Interviewer: A tryptophan juts from a short helix on our target, a cystatin domain-containing protein from flowering plants. We start with an 82-residue minibinder.

Target: MARKSGSLVGGWKPIEDIKDPHVQELGEFAVSEHNKEAKKNLKFDQVVRGDTQVVSGLKYRLVVTAKDGSVKNEYEAIVWEKAWLGFKNLTSFKQL

Starting binder: DEDEEYEGLSEEEKEFIDEQVKELFEDNGIEKKYSPSKVKEVRKKFKRYVARLIRVLGLKETRKAIRQVRRDFWGGMKKILQ

Predicted starting complex, target first:
């Protein structure tokens, strides 16, 4: 529990509306980029939770579900976005 | 479209965004330096971005970050506009 330390260095804040269409699009982007880099064929399902941090742009730390064959797994993705530039970059992707 | 960018926002949130657009433009002399079409593009992109911040972070956290947000936005957009 980091509520009392929520203003500390690190600055991650819970995403208020996880179902926001843009948040879901970023999760899909993360799975697509991971598939290209790791030569996988995960099928994006949804973003189930996440945090965001204001940097130069926004960093999103998203937990997504995606199918690997018939099995649905959870993954953590970190995406850095400068939306006004159309810039997005997958900086981390790992199975939980 | 301005109405589309404000969809689902409260009046307080819309007023906040309008205030931040005004500050961005005044601080950087945007209306004096750029064509009307470029001014319109900058306004639309900034409104959309701040609205997204509000939906993701809420108004309180967006207020805390807004000065940095304006600096980062304009620094990037200025390079695009040349």
């Amino acid at each position: 529990m980091a509520r009392k330390s929520g203003s500390l260095v690190g600055g991650w804040k819970p995403i208020e509306d996880i179902k926001d269409p843009h948040v879901q699009e970023l999760g899909e982007f993360a799975v697509s980029e991971h598939n290209k880099e790791a030569k996988k064929n995960l099928k994006f399902d949804q973003v189930v939770r996440g945090d965001t941090q204001v940097v130069s742009g926004l960093k999103y730390r998203l937990v997504v579900t995606a199918k690997d064959g018939s099995v649905k797994n959870e993954y953590e993705a970190i995406v850095w976005e400068k939306a006004w530039l159309g810039f997005k970059n997958l900086t981390s992707f790992k199975q939980l | 479209d301005e109405d589309e960018e404000y969809e689902g926002l409260s009046e307080e949130e819309k007023e906040f965004i309008d205030e931040q657009v005004k500050e961005l433009f005044e601080d950087n002399g945007i209306e004096k330096k750029y064509s009307p079409s470029k001014v319109k593009e900058v306004r639309k992109k900034f409104k959309r971005y701040v609205a997204r911040l509000i939906r993701v972070l809420g108004l309180k956290e967006t207020r805390k970050a807004i000065r940095q947000v304006r600096r980062d936005f304009w620094g990037g957009m200025k390079k695009i506009l040349q």

How do the two meet?

Designer: The binder's second and third helices cover that tryptophan, Trp84, and neighboring target residues including Val54, Leu58 and His22. All structures and effects here come from computation, not experiment.

Interviewer: Take the binder mutation Gly76→Thr. The glycine grazes target Trp84 and Leu85.

Designer: It is predicted to strengthen binding greatly and becomes the current lead. Thr76 hydrogen-bonds to Trp84, and binder Lys45 gains a hydrogen bond to that tryptophan's backbone. Both may help in this setting.

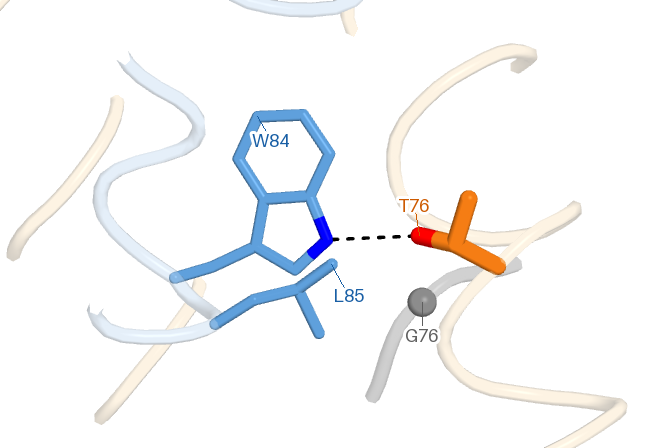
Gly76→Thr beside Trp84 and Leu85, with the old side chain gray, the new one orange and target residues blue. Throughout, dashed lines are the polar contacts of just the one model drawn; only those that persist from model to model count as bonds in the text.

Interviewer: What about Ile80→Val, where the isoleucine brushes target Leu85?

Designer: That is predicted to be harmless, but no advance, so Ile80 stays. Valine makes the same glancing contact, suggesting the lost carbon does little.

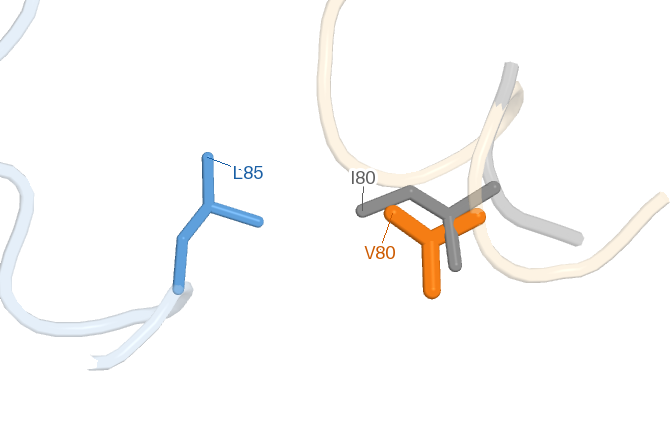
Ile80→Val near target Leu85.

Interviewer: Gln68 lightly touches target Val54 and Val55. How does Gln68→Ile fare?

Designer: It underperforms in silico and is dropped. Isoleucine packs against target Val9 instead. Perhaps a branched, nonpolar side chain suits the exposed backbone nearby less than glutamine's flexible amide.

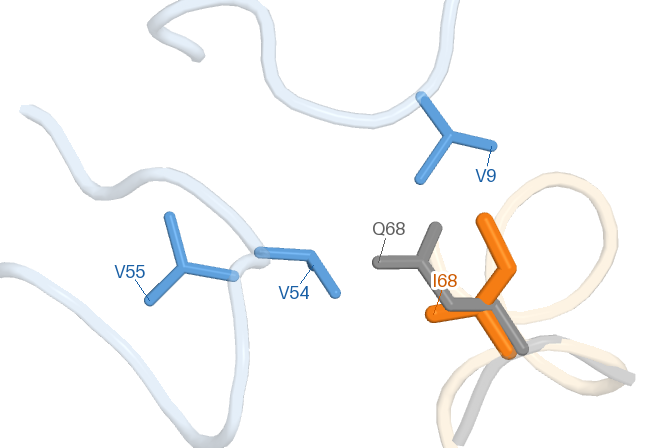
Gln68→Ile with target Val9, Val54 and Val55.

Interviewer: Arg52 packs against target His22 and Ala83, hydrogen-bonds to the histidine and forms a salt bridge with Glu81. And Arg52→Ser?

Designer: The variant is predicted to bind far more weakly, and Arg52 stays. Serine only skims target Tyr60 and is probably too short to cover His22.

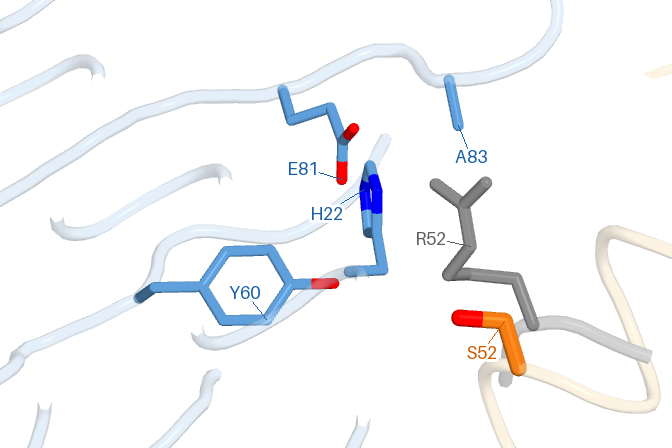
Arg52→Ser among target His22, Tyr60, Glu81 and Ala83.

Interviewer: Leu57 rests on target Lys13 and Thr52. What does Leu57→Asp do?

Designer: It is predicted to be very harmful and is rejected. The model cannot place this variant reliably, so its contacts are unknown. Burying a charge where leucine packed is plausibly costly, even near a lysine.

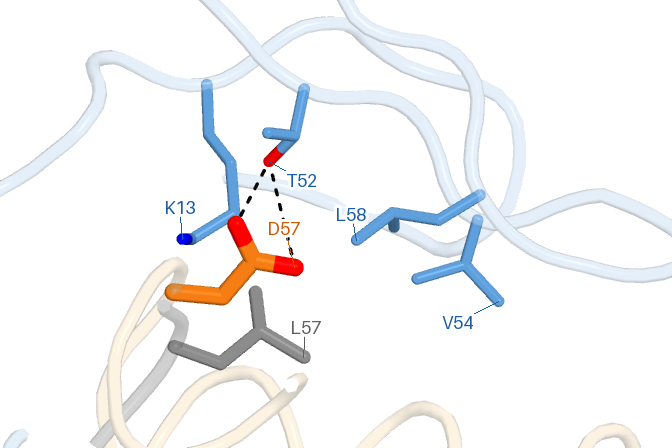
Leu57→Asp with target Lys13, Thr52, Val54 and Leu58.

Interviewer: Consider Arg52→Gln with Leu53→Val. The arginine has those same contacts, and the leucine lies against target Leu58.

Designer: The pair outperforms in silico and becomes the current lead. Gln52 still packs on His22, and Val53 on Leu58. Binder Gln68 settles onto target Val54, while binder Val56 leaves target Tyr60. The salt bridge appears dispensable, though neither mutation alone can be credited.

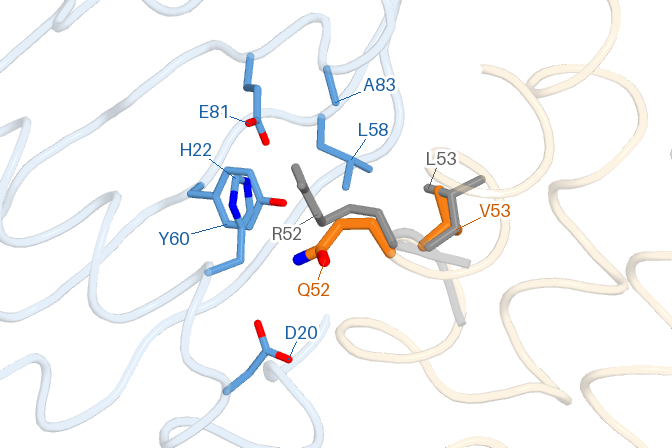
Arg52→Gln and Leu53→Val, with target residues including His22, Leu58 and Glu81.

Interviewer: How about Lys45→Leu with Gln68→Val? The lysine hydrogen-bonds to target Trp84's backbone; the glutamine does so to Val55's and packs on Val54.

Designer: Together they are predicted to weaken binding sharply, so neither is kept. Both replacements make only faint contact. Their side chains cannot form hydrogen bonds, a likely cost, but the shares are inseparable.

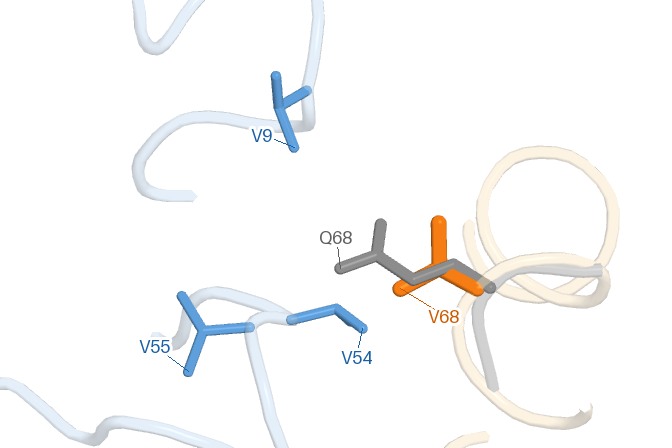
Gln68→Val, one of the two mutations, near target Val9, Val54 and Val55.

Interviewer: Met77 leans on target Trp84. What happens with Met77→Phe?

Designer: Binding is predicted to weaken, and methionine stays. Phenylalanine still meets Trp84 and binder Ile80 packs on target Leu85, but binder Gln68 loses its hydrogen bond to target Val55. The rigid ring may shift the helix.

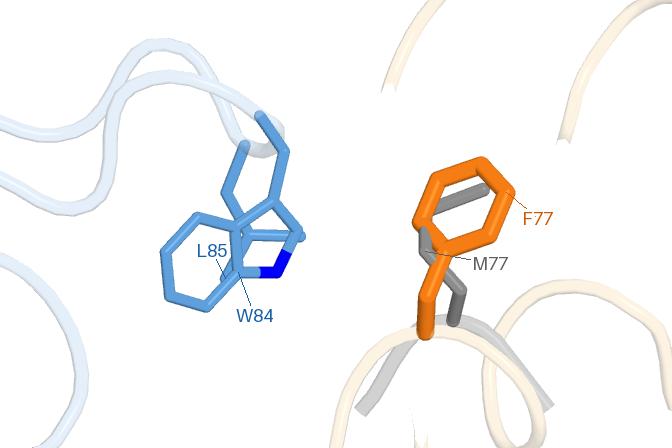
Met77→Phe beside target Trp84 and Leu85.

Interviewer: And Gln52→Leu, where glutamine sits against target His22?

Designer: This variant is predicted to bind more tightly and takes over as the current lead. Leucine keeps the His22 contact, binder Tyr49 gains packing on target Leu58 and Ala83, and binder Arg55 forms a salt bridge with target Asp20. A nonpolar cover for the histidine ring may seat the helix better.

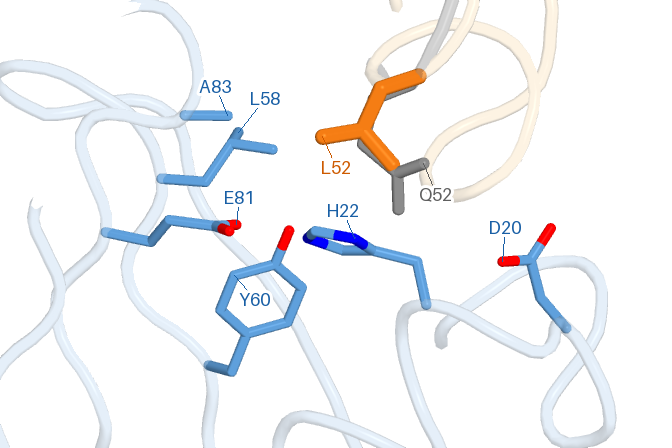
Gln52→Leu with target residues including Asp20, His22, Leu58 and Ala83.

Interviewer: Take Gly58→Asn with Ala65→Phe. The glycine, in a binder loop, scarcely reaches target Glu16, and the alanine contacts target Val54.

Designer: The pair is predicted to be neutral and is not adopted. Asn58 packs against and hydrogen-bonds to Glu16. Phe65 lies on Val54, but binder Val69 loses its contact there, so gains and losses may cancel.

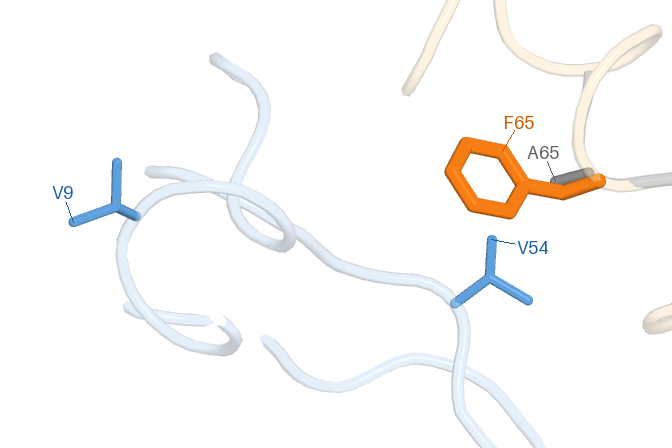
Ala65→Phe, one of the two mutations, near target Val9 and Val54.

Interviewer: Arg67 has no lasting contact with the target. What of Arg67→Ala?

Designer: It performs about equally in silico, leaving the current lead unchanged. Alanine makes no stable contact either, although binder Leu52 picks up target Leu58. Position 67 seems peripheral.

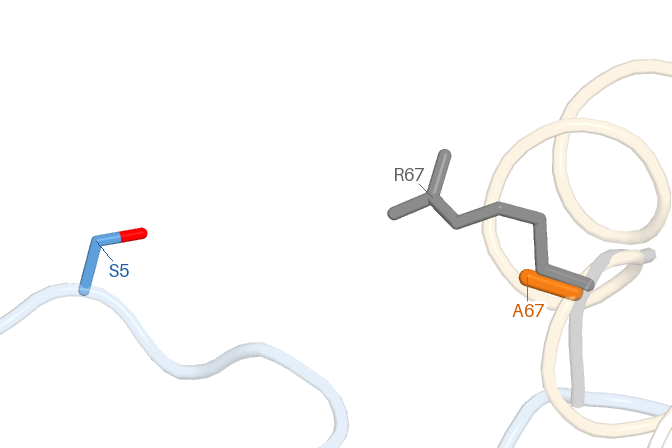
Arg67→Ala with target Ser5.

Interviewer: Tyr49 nestles against target Leu58, Ala83 and Trp84. How does Tyr49→Arg compare?

Designer: It underperforms badly in silico, so tyrosine remains. Arginine reaches Trp84 and hydrogen-bonds to target Gly57's backbone, but gives up Leu58 and Ala83, while binder Val69 leaves target Val54. A charged chain is probably a poor substitute for a ring in this hydrophobic patch.

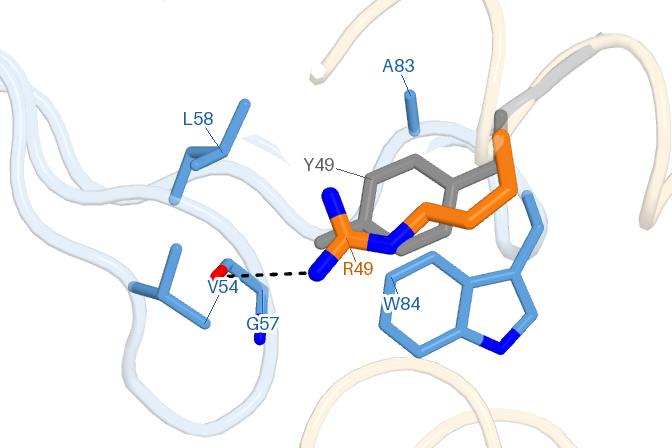
Tyr49→Arg among target Val54, Gly57, Leu58, Ala83 and Trp84.

Interviewer: Glu61 lies along target Lys13. What follows from Glu61→Asp?

Designer: No real change in binding is predicted, and Glu61 stays. Aspartate adds a salt bridge to Lys13, and binder Asp72 a hydrogen bond to target Ser56's backbone. Water may compete for such polar contacts, limiting their value.

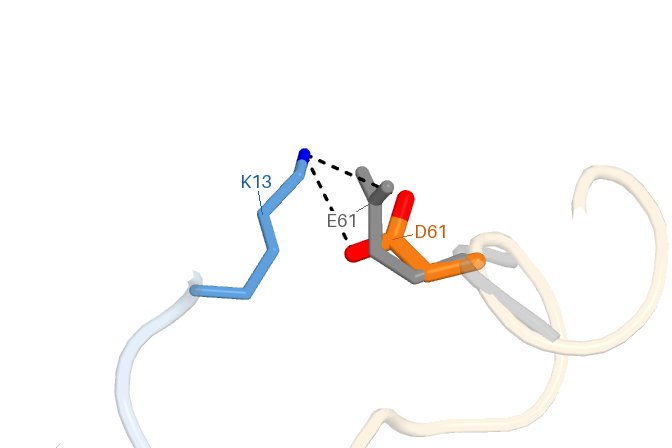
Glu61→Asp beside target Lys13.

Interviewer: Thr76 hydrogen-bonds to target Trp84 and packs on Leu85. What about Thr76→Gly?

Designer: Reverting is predicted to be harmless, though the current lead keeps threonine. Glycine hardly contacts either residue, while binder Leu52, Arg55 and Asp72 gain contacts with target Leu58, Asp20 and Ser56, respectively. Threonine's earlier benefit seems to depend on context, and the intervening mutations may compensate.

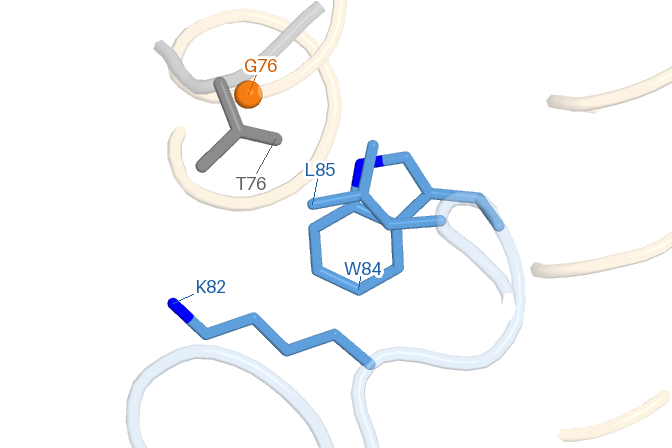
Thr76→Gly near target Lys82, Trp84 and Leu85.

Interviewer: Consider Leu52→Met with Lys64→Arg. The leucine covers target His22, and the lysine brushes target Val9.

Designer: The combination is predicted to be harmful and is discarded. Met52 touches both His22 and target Leu58, while Arg64 finds no consistent partner. Binder Tyr49 loses Leu58, and binder Val69 loses target Val54. Methionine may displace the tyrosine, but either mutation could be responsible.

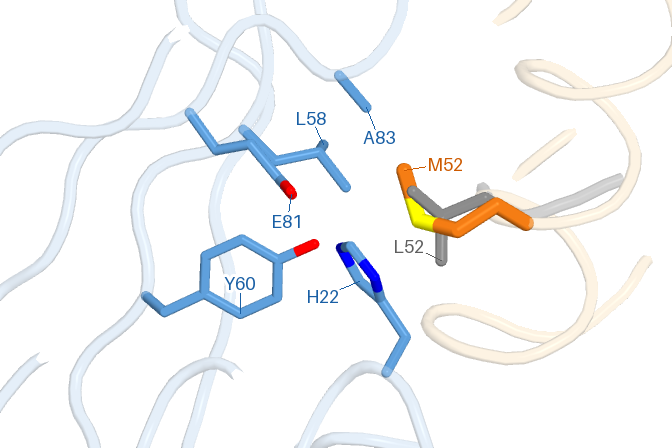
Leu52→Met, one of the two mutations, with target residues including His22 and Leu58.

Interviewer: And Glu61→Gln, at the glutamate resting against target Lys13?

Designer: Predicted binding is essentially unchanged, so it is not taken up. Glutamine packs on Lys13 too, and binder Gln68 gains a hydrogen bond to target Val54's backbone. Charge at position 61 appears to matter little.

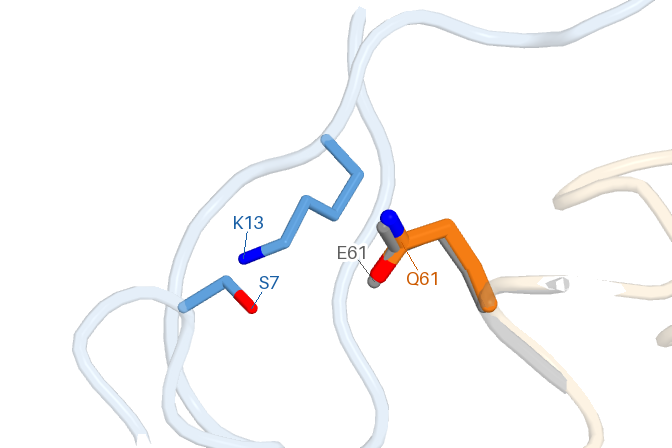
Glu61→Gln with target Ser7 and Lys13.

Interviewer: Which design comes out best overall?

Designer: The one carrying Arg52→Leu, Leu53→Val and Gly76→Thr. It is predicted to bind far more tightly than the start, with a confidently modelled interface.

Final binder: DEDEEYEGLSEEEKEFIDEQVKELFEDNGIEKKYSPSKVKEVRKKFKRYVALVIRVLGLKETRKAIRQVRRDFWGTMKKILQ

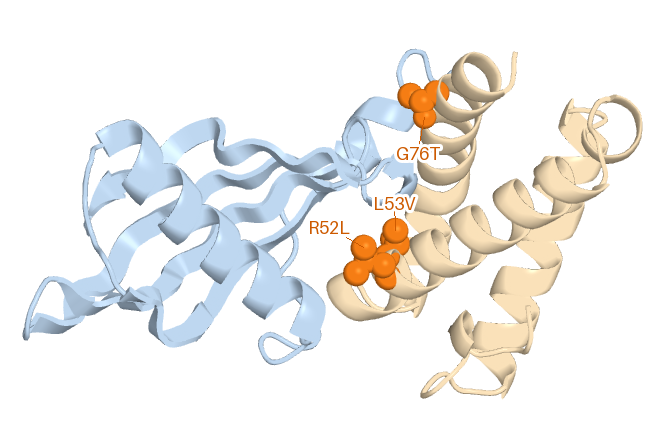
The final complex, with the target pale blue, the binder pale orange and side chains that differ from the start as orange spheres.

Interviewer: So what does this target want from a binder?

Designer: The predictions favor hydrophobic packing edged with hydrogen bonds. On the binder's second helix, that means an aromatic Tyr49 against target Leu58, Ala83 and Trp84, Leu52 over target His22, and Leu57 against target Lys13 and Thr52. On the third, binder Phe73 and flexible Met77 flank Trp84, with Thr76 helpful in some settings. Polar Gln68 is favored near target Val54, and possibly Lys45 near Trp84's backbone.

Binder positions 61, 67 and 80 tolerate the changes tried, and an added salt bridge is no guarantee of a gain. The predictions argue against arginine at 49, aspartate at 57, a side chain as short as serine at 52, branched hydrophobes at 68 and phenylalanine at 77.